# Mutating a minibinder against an archaeal Lrp/AsnC domain protein

The target is an Lrp/AsnC ligand binding domain-containing protein from a Candidatus Bathyarchaeota archaeon. Its binding site consists of an exposed strand edge, a neighboring helix and the surrounding loops.

Target sequence, possibly one domain of the protein: MDAYILVNTDPGKIWDVAEKALEIKGVKMAHAVTGEFDVVIHVEFAKTDALSKIIKQVQAIKGVRKTQTLIAVPRPVRE

Starting minibinder, 73 residues: SSSLEEEVDELLDELDDLIEEFQETGPPDGVEELIITLSVDKDDFDDEAWYESLKRQLEAIIEVLRELIEEAS

Co-folded model of the target and the binder:
């Protein structure tokens, strides 16, 4: 399953947060973005307890102010 | 390890089960995927505040997901 962690950072922390996020097991990509959020983190996980641990680790990165996590539940394959 | 942490672990397990059930039931026509949102604020970061916030959000998500599954049946 896939999730996207949307991160707001302190000023000047965007690249530091993105680089630190990539060190977390389960993080596939980290993008600095423009708009309401500063970093978007792509996470792959099997169960939501693993995801909750990743979210906690991301929130603990110095310069992270808040996170929102979007869990993508794909349409089942019926073909 | 608190009773709050145990409650959150149980809610996470229930969420896993409901996600699987939603995938088996299938979304309504024209819906490509379900997006579930969890939010964490820096003010909620200490362990107790974090688990309490997560519990409330999981309870709300589970309620909505059950209604979506019922509507698809």
């Amino acid at each position: 399953m896939d999730a996207y962690i949307l991160v707001n950072t302190d000023p000047g922390k965007i690249w530091d947060v993105a680089e630190k996020a990539l060190e977390i097991k389960g993080v596939k990509m980290a993008h600095a973005v423009t708009g309401e959020f500063d970093v978007v983190i792509h996470v792959e996980f099997a169960k939501t307890d693993a995801l909750s641990k990743i979210i906690k680790q991301v929130q603990a990165i110095k310069g992270v102010r808040k996170t929102q996590t979007l869990i993508a539940v794909p349409r089942p394959v019926r073909e | 390890s608190s009773s709050l942490e145990e409650e959150v672990d149980e809610l996470l397990d229930e969420l896993d089960d409901l996600i699987e059930e939603f995938q088996e039931t299938g979304p309504p026509d024209g819906v490509e995927e379900l997006i579930i949102t969890l939010s964490v604020d820096k003010d909620d970061f200490d362990d107790e505040a974090w688990y309490e916030s997560l519990k409330r959000q999981l309870e709300a998500i589970i309620e909505v997901l059950r209604e979506l599954i019922e509507e698809a049946s």

The binder pairs its own strand with the target's, while its two helices rest against the adjacent surface. All structures and outcomes here come from computation, not from measurement. Each variant is made from the running best, initially the starting design, and compared with it.

## L15E

Leu15, in the binder's first helix, rests against target Thr48. Does L15E sacrifice binding strength?

Yes, predicted strength falls sharply, and Leu15 stays. The variant cannot be placed reliably on the target. A likely reason is that glutamate brings a charge into a packed spot where it would have to shed water.

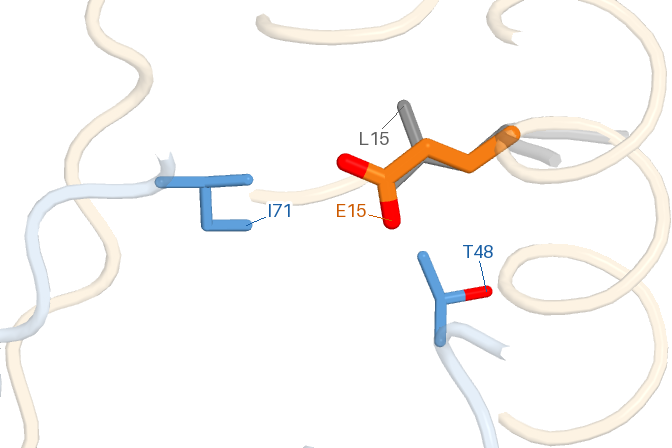
L15E near target Thr48 and Ile71, with the old side chain in gray, the new one in orange and target residues in blue. These views use one predicted model apiece and draw its polar contacts as dashes; some don't hold up in repeat predictions, and the text doesn't count them.

## L12I, L34E and W50Y

Binder Leu12 touches target Thr48 and Asp49, Leu34 pairs with and packs against target Val73, and Trp50 lies on target Ser52 and Lys56. Do L12I, L34E and W50Y improve complementarity at the interface?

No, modelled binding is far worse, and all three are dropped. No dependable complex emerges. A charge beside nonpolar Val73 is a plausible culprit, but the effects cannot be separated.

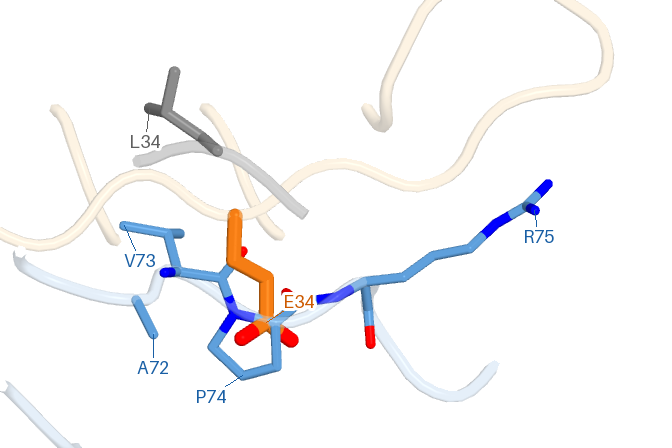
L34E, with the variant laid onto the earlier design's pose, beside target Ala72, Val73, Pro74 and Arg75.

## V31Y and K42R

In the binder's loops, Val31 grazes target Arg75, while Lys42 hydrogen-bonds to the backbones of target Gln59 and Arg65 and leans on the latter. Could V31Y and K42R give the binder a tighter hold?

Yes, a tighter hold is predicted, and this variant becomes the running best. Tyr31 makes no steady contact. Arg42 keeps the contacts with Arg65, despite their like charges, and forms a salt bridge with target Asp10. Arginine's longer reach may explain the gain, though neither mutation is tried alone.

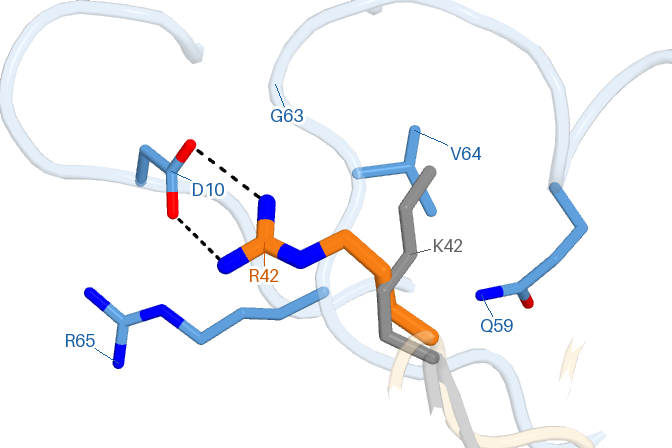
K42R among target Asp10, Gln59, Gly63, Val64 and Arg65.

## E32D

Binder loop residue Glu32 only brushes target Arg75. Is binding lower or higher after E32D?

Neither; predicted binding is essentially the same, so Glu32 remains. Aspartate brushes Arg75 too, suggesting that side-chain length matters little at this fringe.

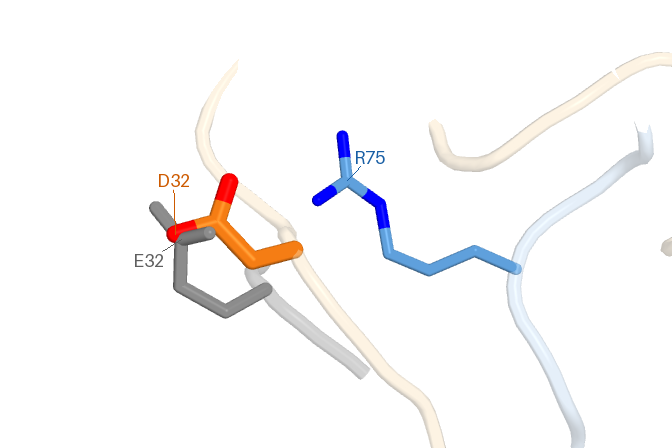
E32D beside target Arg75.

## L38T

Leu38, in the binder's strand, shares a backbone hydrogen bond with target Thr69. Is L38T one to keep or toss, binding-wise?

Toss it; computed binding worsens greatly. With no trustworthy placement, contacts cannot explain the loss. Threonine could make the same backbone bond, so leucine's nonpolar bulk probably matters, perhaps by bracing the binder's strand.

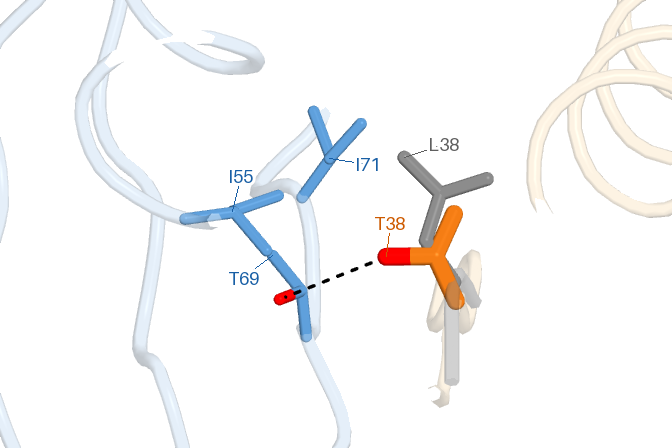
L38T with target Ile55, Thr69 and Ile71.

## L15E and L34M

Binder Leu15 sits against target Thr48, and binder Leu34 against target Val73. What happens to binding in the variant with L15E and L34M?

It is predicted to drop steeply, and neither mutation is kept. The bound arrangement is uncertain. L15E alone is enough for such a loss, so little can be learned about methionine at position 34.

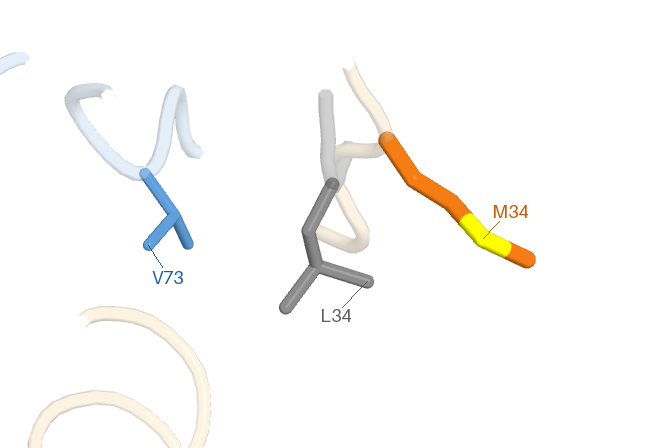
L34M near target Val73, with the variant laid onto the earlier design's pose.

## F22W, Q23E and W50F

Binder Phe22 skims target Val73. Binder Gln23 touches Val73 and hydrogen-bonds to the backbone of target Pro74, while binder Trp50 covers target Ile55 and Lys56. Do F22W, Q23E and W50F sacrifice binding strength?

Yes, much of the predicted strength is lost, and the running best stands. No convincing complex forms. Glutamate cannot donate glutamine's side-chain hydrogen bond, and tryptophan might crowd position 22, but no single mutation can be blamed.

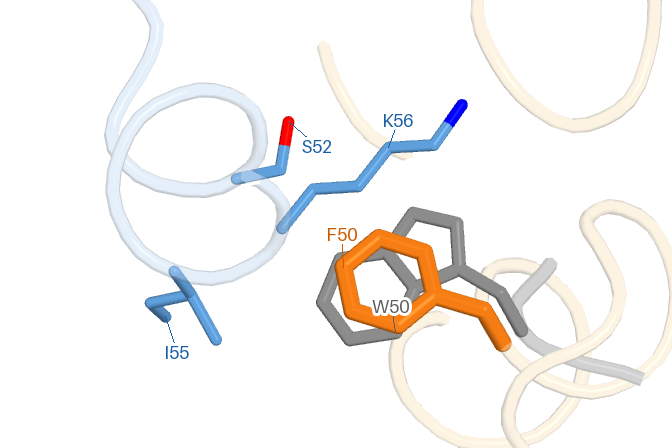
W50F with target Ser52, Ile55 and Lys56.

## D47G

Asp47, in the binder's second helix, forms a salt bridge with target Lys56. Does D47G improve complementarity with the target?

No, modelled binding is about unchanged, and Asp47 is retained. Glycine has no lasting contact with the target. The bridge appears to contribute little, as is common for charge pairs exposed to water.

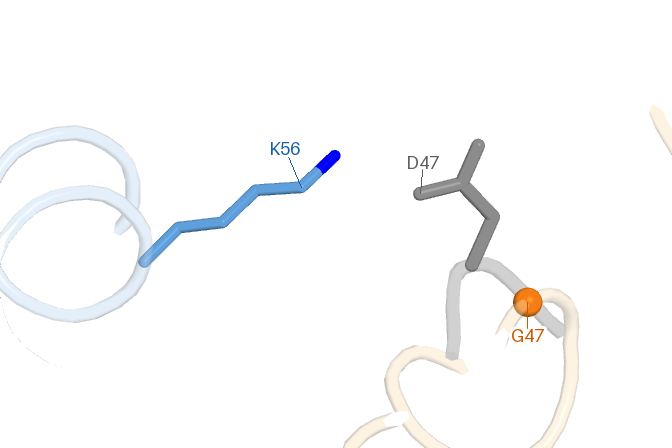
D47G beside target Lys56.

## D16E

Asp16, in the binder's first helix, nestles against target Lys47 and Thr48, hydrogen-bonding to both the backbone and side chain of Thr48. Could D16E give a tighter hold?

No, the expected hold is far looser, and Asp16 stays. The variant finds no reliable position. Since the charge is unchanged, the extra methylene probably spoils a precise hydrogen-bond geometry.

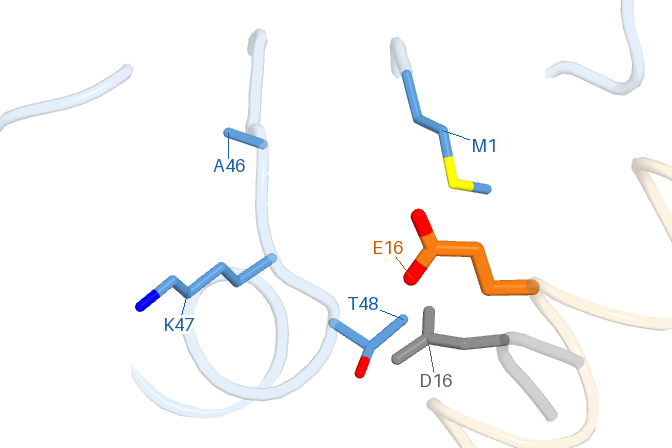
D16E among target Met1, Ala46, Lys47 and Thr48.

## D41L

Asp41, at the end of the binder's strand, makes only glancing contact with target Gln59, Arg65 and Lys66. Is binding lower or higher after D41L?

Much lower in the prediction, so the mutation is discarded. The complex is poorly defined, and aspartate's faint contacts do not explain so large a loss. Its charge may complement the two basic target residues, or it may steady the binder's next loop.

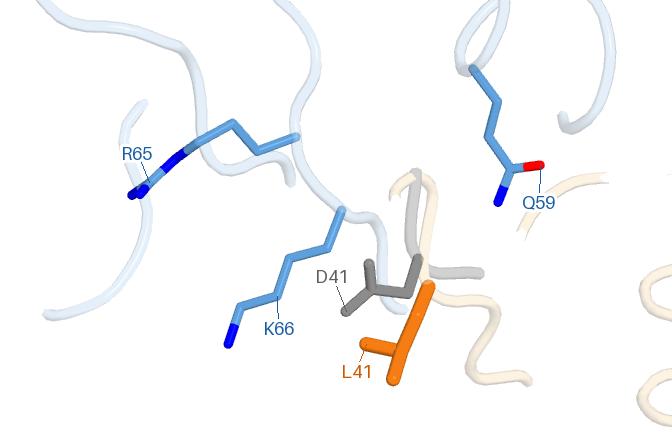
D41L near target Gln59, Arg65 and Lys66.

## L38N

Binder Leu38 pairs with target Thr69 through its backbone. For binding, is L38N one to keep or toss?

Toss it; predicted binding is far worse. The binder has no well-defined place on the target. Asparagine, like threonine, is polar, which supports the inference that this position needs a hydrophobic side chain.

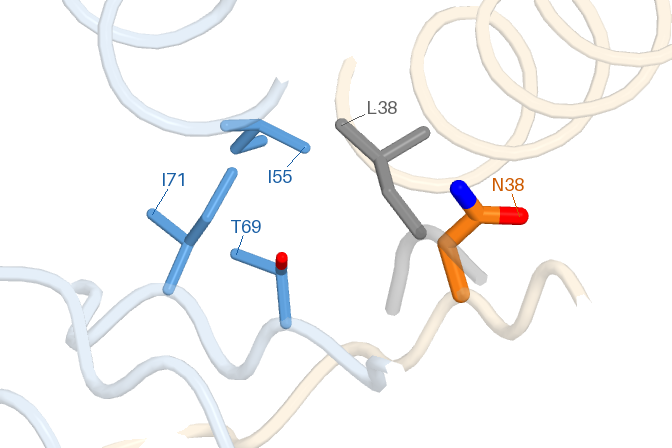
L38N with target Ile55, Thr69 and Ile71.

## V40F

Val40, in the binder's strand, touches target Gln59 and shares a backbone hydrogen bond with target Thr67. What happens to binding in the V40F variant?

It is predicted to rise greatly, and V40F joins V31Y and K42R in the running best. Phe40 keeps both contacts and also reaches target Ile55, probably filling space that valine leaves empty beside the target's helix. Binder Arg42 gains a hydrogen bond to the backbone of target Val64, although some packing elsewhere is lost, including binder Ile35 against target Leu70.

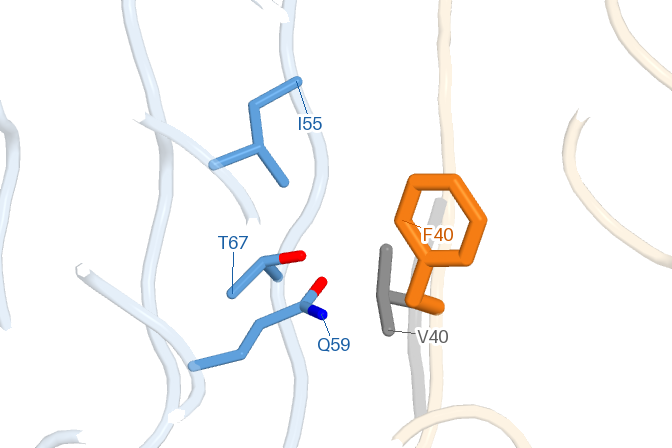
V40F with target Ile55, Gln59 and Thr67.

## L38F

Binder Leu38 still meets the target through its backbone bond to Thr69. Does L38F sacrifice binding strength?

No, computed strength is preserved, though without a gain the running best keeps Leu38. Phe38 maintains the bond and adds packing against target Ile71. Given the losses with threonine and asparagine, nonpolar bulk seems to count more here than exact shape.

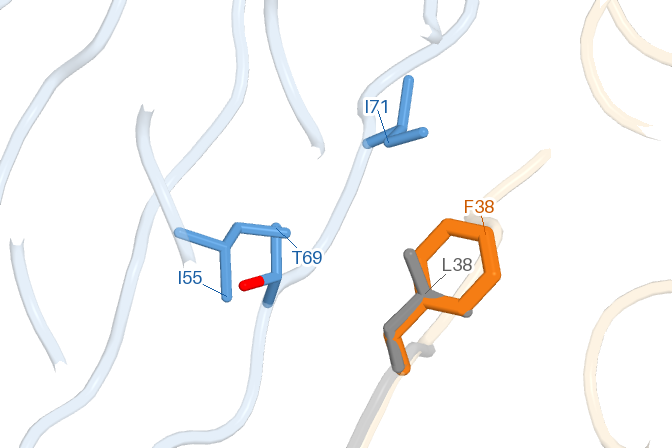
L38F near target Ile55, Thr69 and Ile71.

## L38F and D41T

Binder Leu38 pairs with target Thr69, and binder Asp41 lightly touches target Arg65 and Lys66. Do L38F and D41T together improve complementarity?

No, modelled binding worsens, and the pair is set aside. Phe38 again meets target Ile71, and the backbone of Thr41 hydrogen-bonds to target Gln59. Because L38F alone is neutral, D41T is the likely cause, perhaps through the lost negative charge.

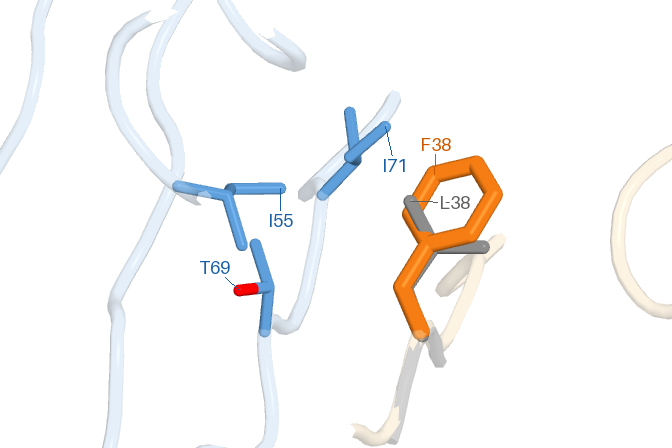
L38F in the double variant, with target Ile55, Thr69 and Ile71.

## L34F and D41S

In the running best, Leu34 has no persistent target contact, and Asp41 grazes target Arg65 and Lys66. Could L34F and D41S tighten the binder's hold?

No, a looser hold is predicted, and neither is carried forward. Phe34 pairs with and packs against target Val73, and the Ser41 backbone bonds to target Gln59, but binder Phe40 loses its packing on Gln59. Either mutation could be responsible, though the result fits a preference for aspartate at position 41.

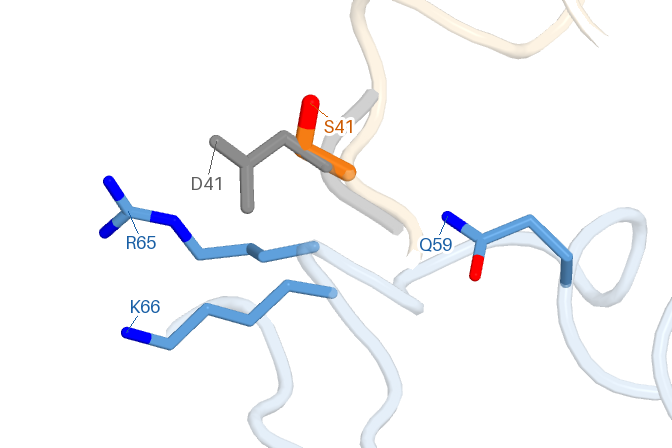
D41S beside target Gln59, Arg65 and Lys66.

## Q23K and F40Y

Binder Gln23 rests on target Pro74, while binder Phe40 lies against target Ile55 and Gln59 and pairs with Thr67. Is binding lower or higher after Q23K and F40Y?

Far lower, as computed, so the running best is unchanged. Lys23 only skims target Met1, Val73, Pro74 and Pro76, whereas Tyr40 retains phenylalanine's contacts. Looser packing at position 23 or the cost of burying a hydroxyl at 40 could contribute; the contacts do not settle which.

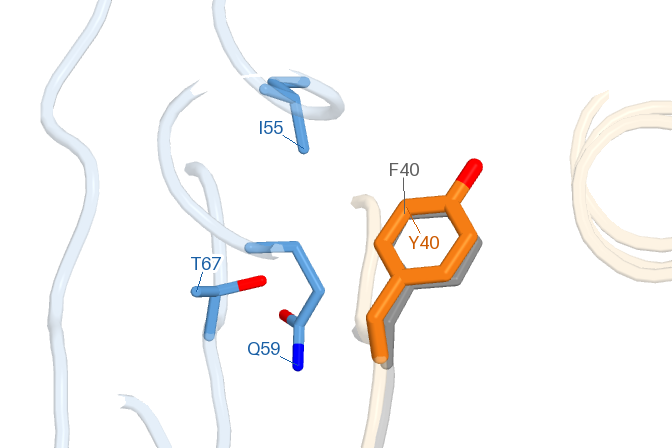
F40Y with target Ile55, Gln59 and Thr67.

## D9E, W50F and S73Q

Binder Asp9 and Ser73 have no regular target contact, while Trp50 spreads over target Ser52, Ile55, Lys56 and Gln59. Should D9E, W50F and S73Q be kept or tossed, binding-wise?

Kept; predicted binding improves, making this the running best. Glu9 just reaches target Asp49, Gln73 stays free, and Phe50 sits on Ile55 and Lys56. Binder Ile19, Gln23 and Leu34 regain contact with target Val73. The smaller ring may let the interface settle, but no mutation is isolated, and W50F also appears in a much poorer variant with different partners and Val40.

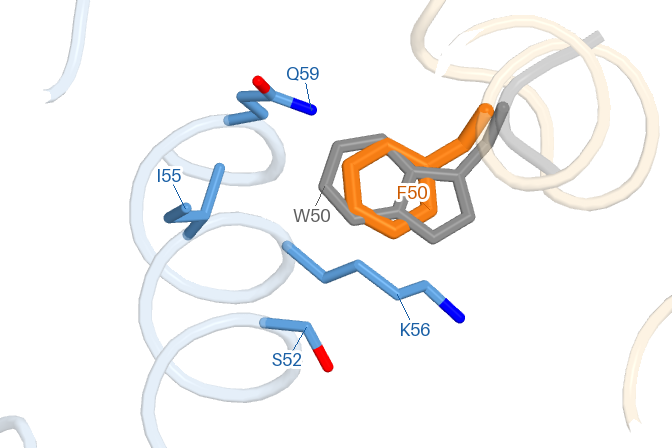
W50F among target Ser52, Ile55, Lys56 and Gln59.

## The final design

The best design overall carries D9E, V31Y, V40F, K42R, W50F and S73Q. It is predicted to bind far better than the start, and its interface is modelled with confidence.

Final sequence: SSSLEEEVEELLDELDDLIEEFQETGPPDGYEELIITLSFDRDDFDDEAFYESLKRQLEAIIEVLRELIEEAQ

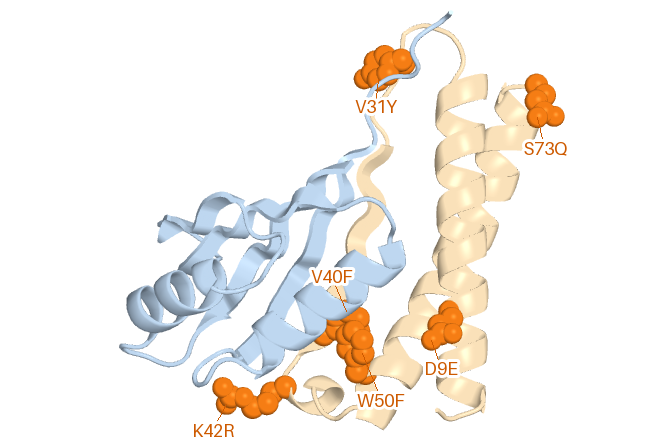
The whole final complex, with the target in pale blue, the binder in pale orange and side chains that differ from the start as orange spheres.

## What does this target want from a binder?

The predictions favor backbone pairing of binder positions 34, 36, 38, 40 and 42 with target Val73, Ile71, Thr69, Thr67 and Arg65, respectively. The clearest gain comes from phenylalanine at binder position 40, reaching target Ile55. Position 38 suits a large nonpolar residue such as leucine or phenylalanine. Against target Thr48, the predictions favor a hydrophobic Leu15 and the short, hydrogen-bonding Asp16 on the binder's first helix.

Binder Arg42, bridging to target Asp10, and Phe50, lying on the target's helix, both belong to improved variants, though their individual effects are unproven. Shortening binder Glu32 or removing the Asp47 salt bridge makes little predicted difference.

The changes to avoid in the binder are glutamate at 15 or 16, small polar residues at 38, and replacement of Asp41. Every variant lacking that aspartate is predicted to bind worse, so even a residue with faint contacts can be worth keeping.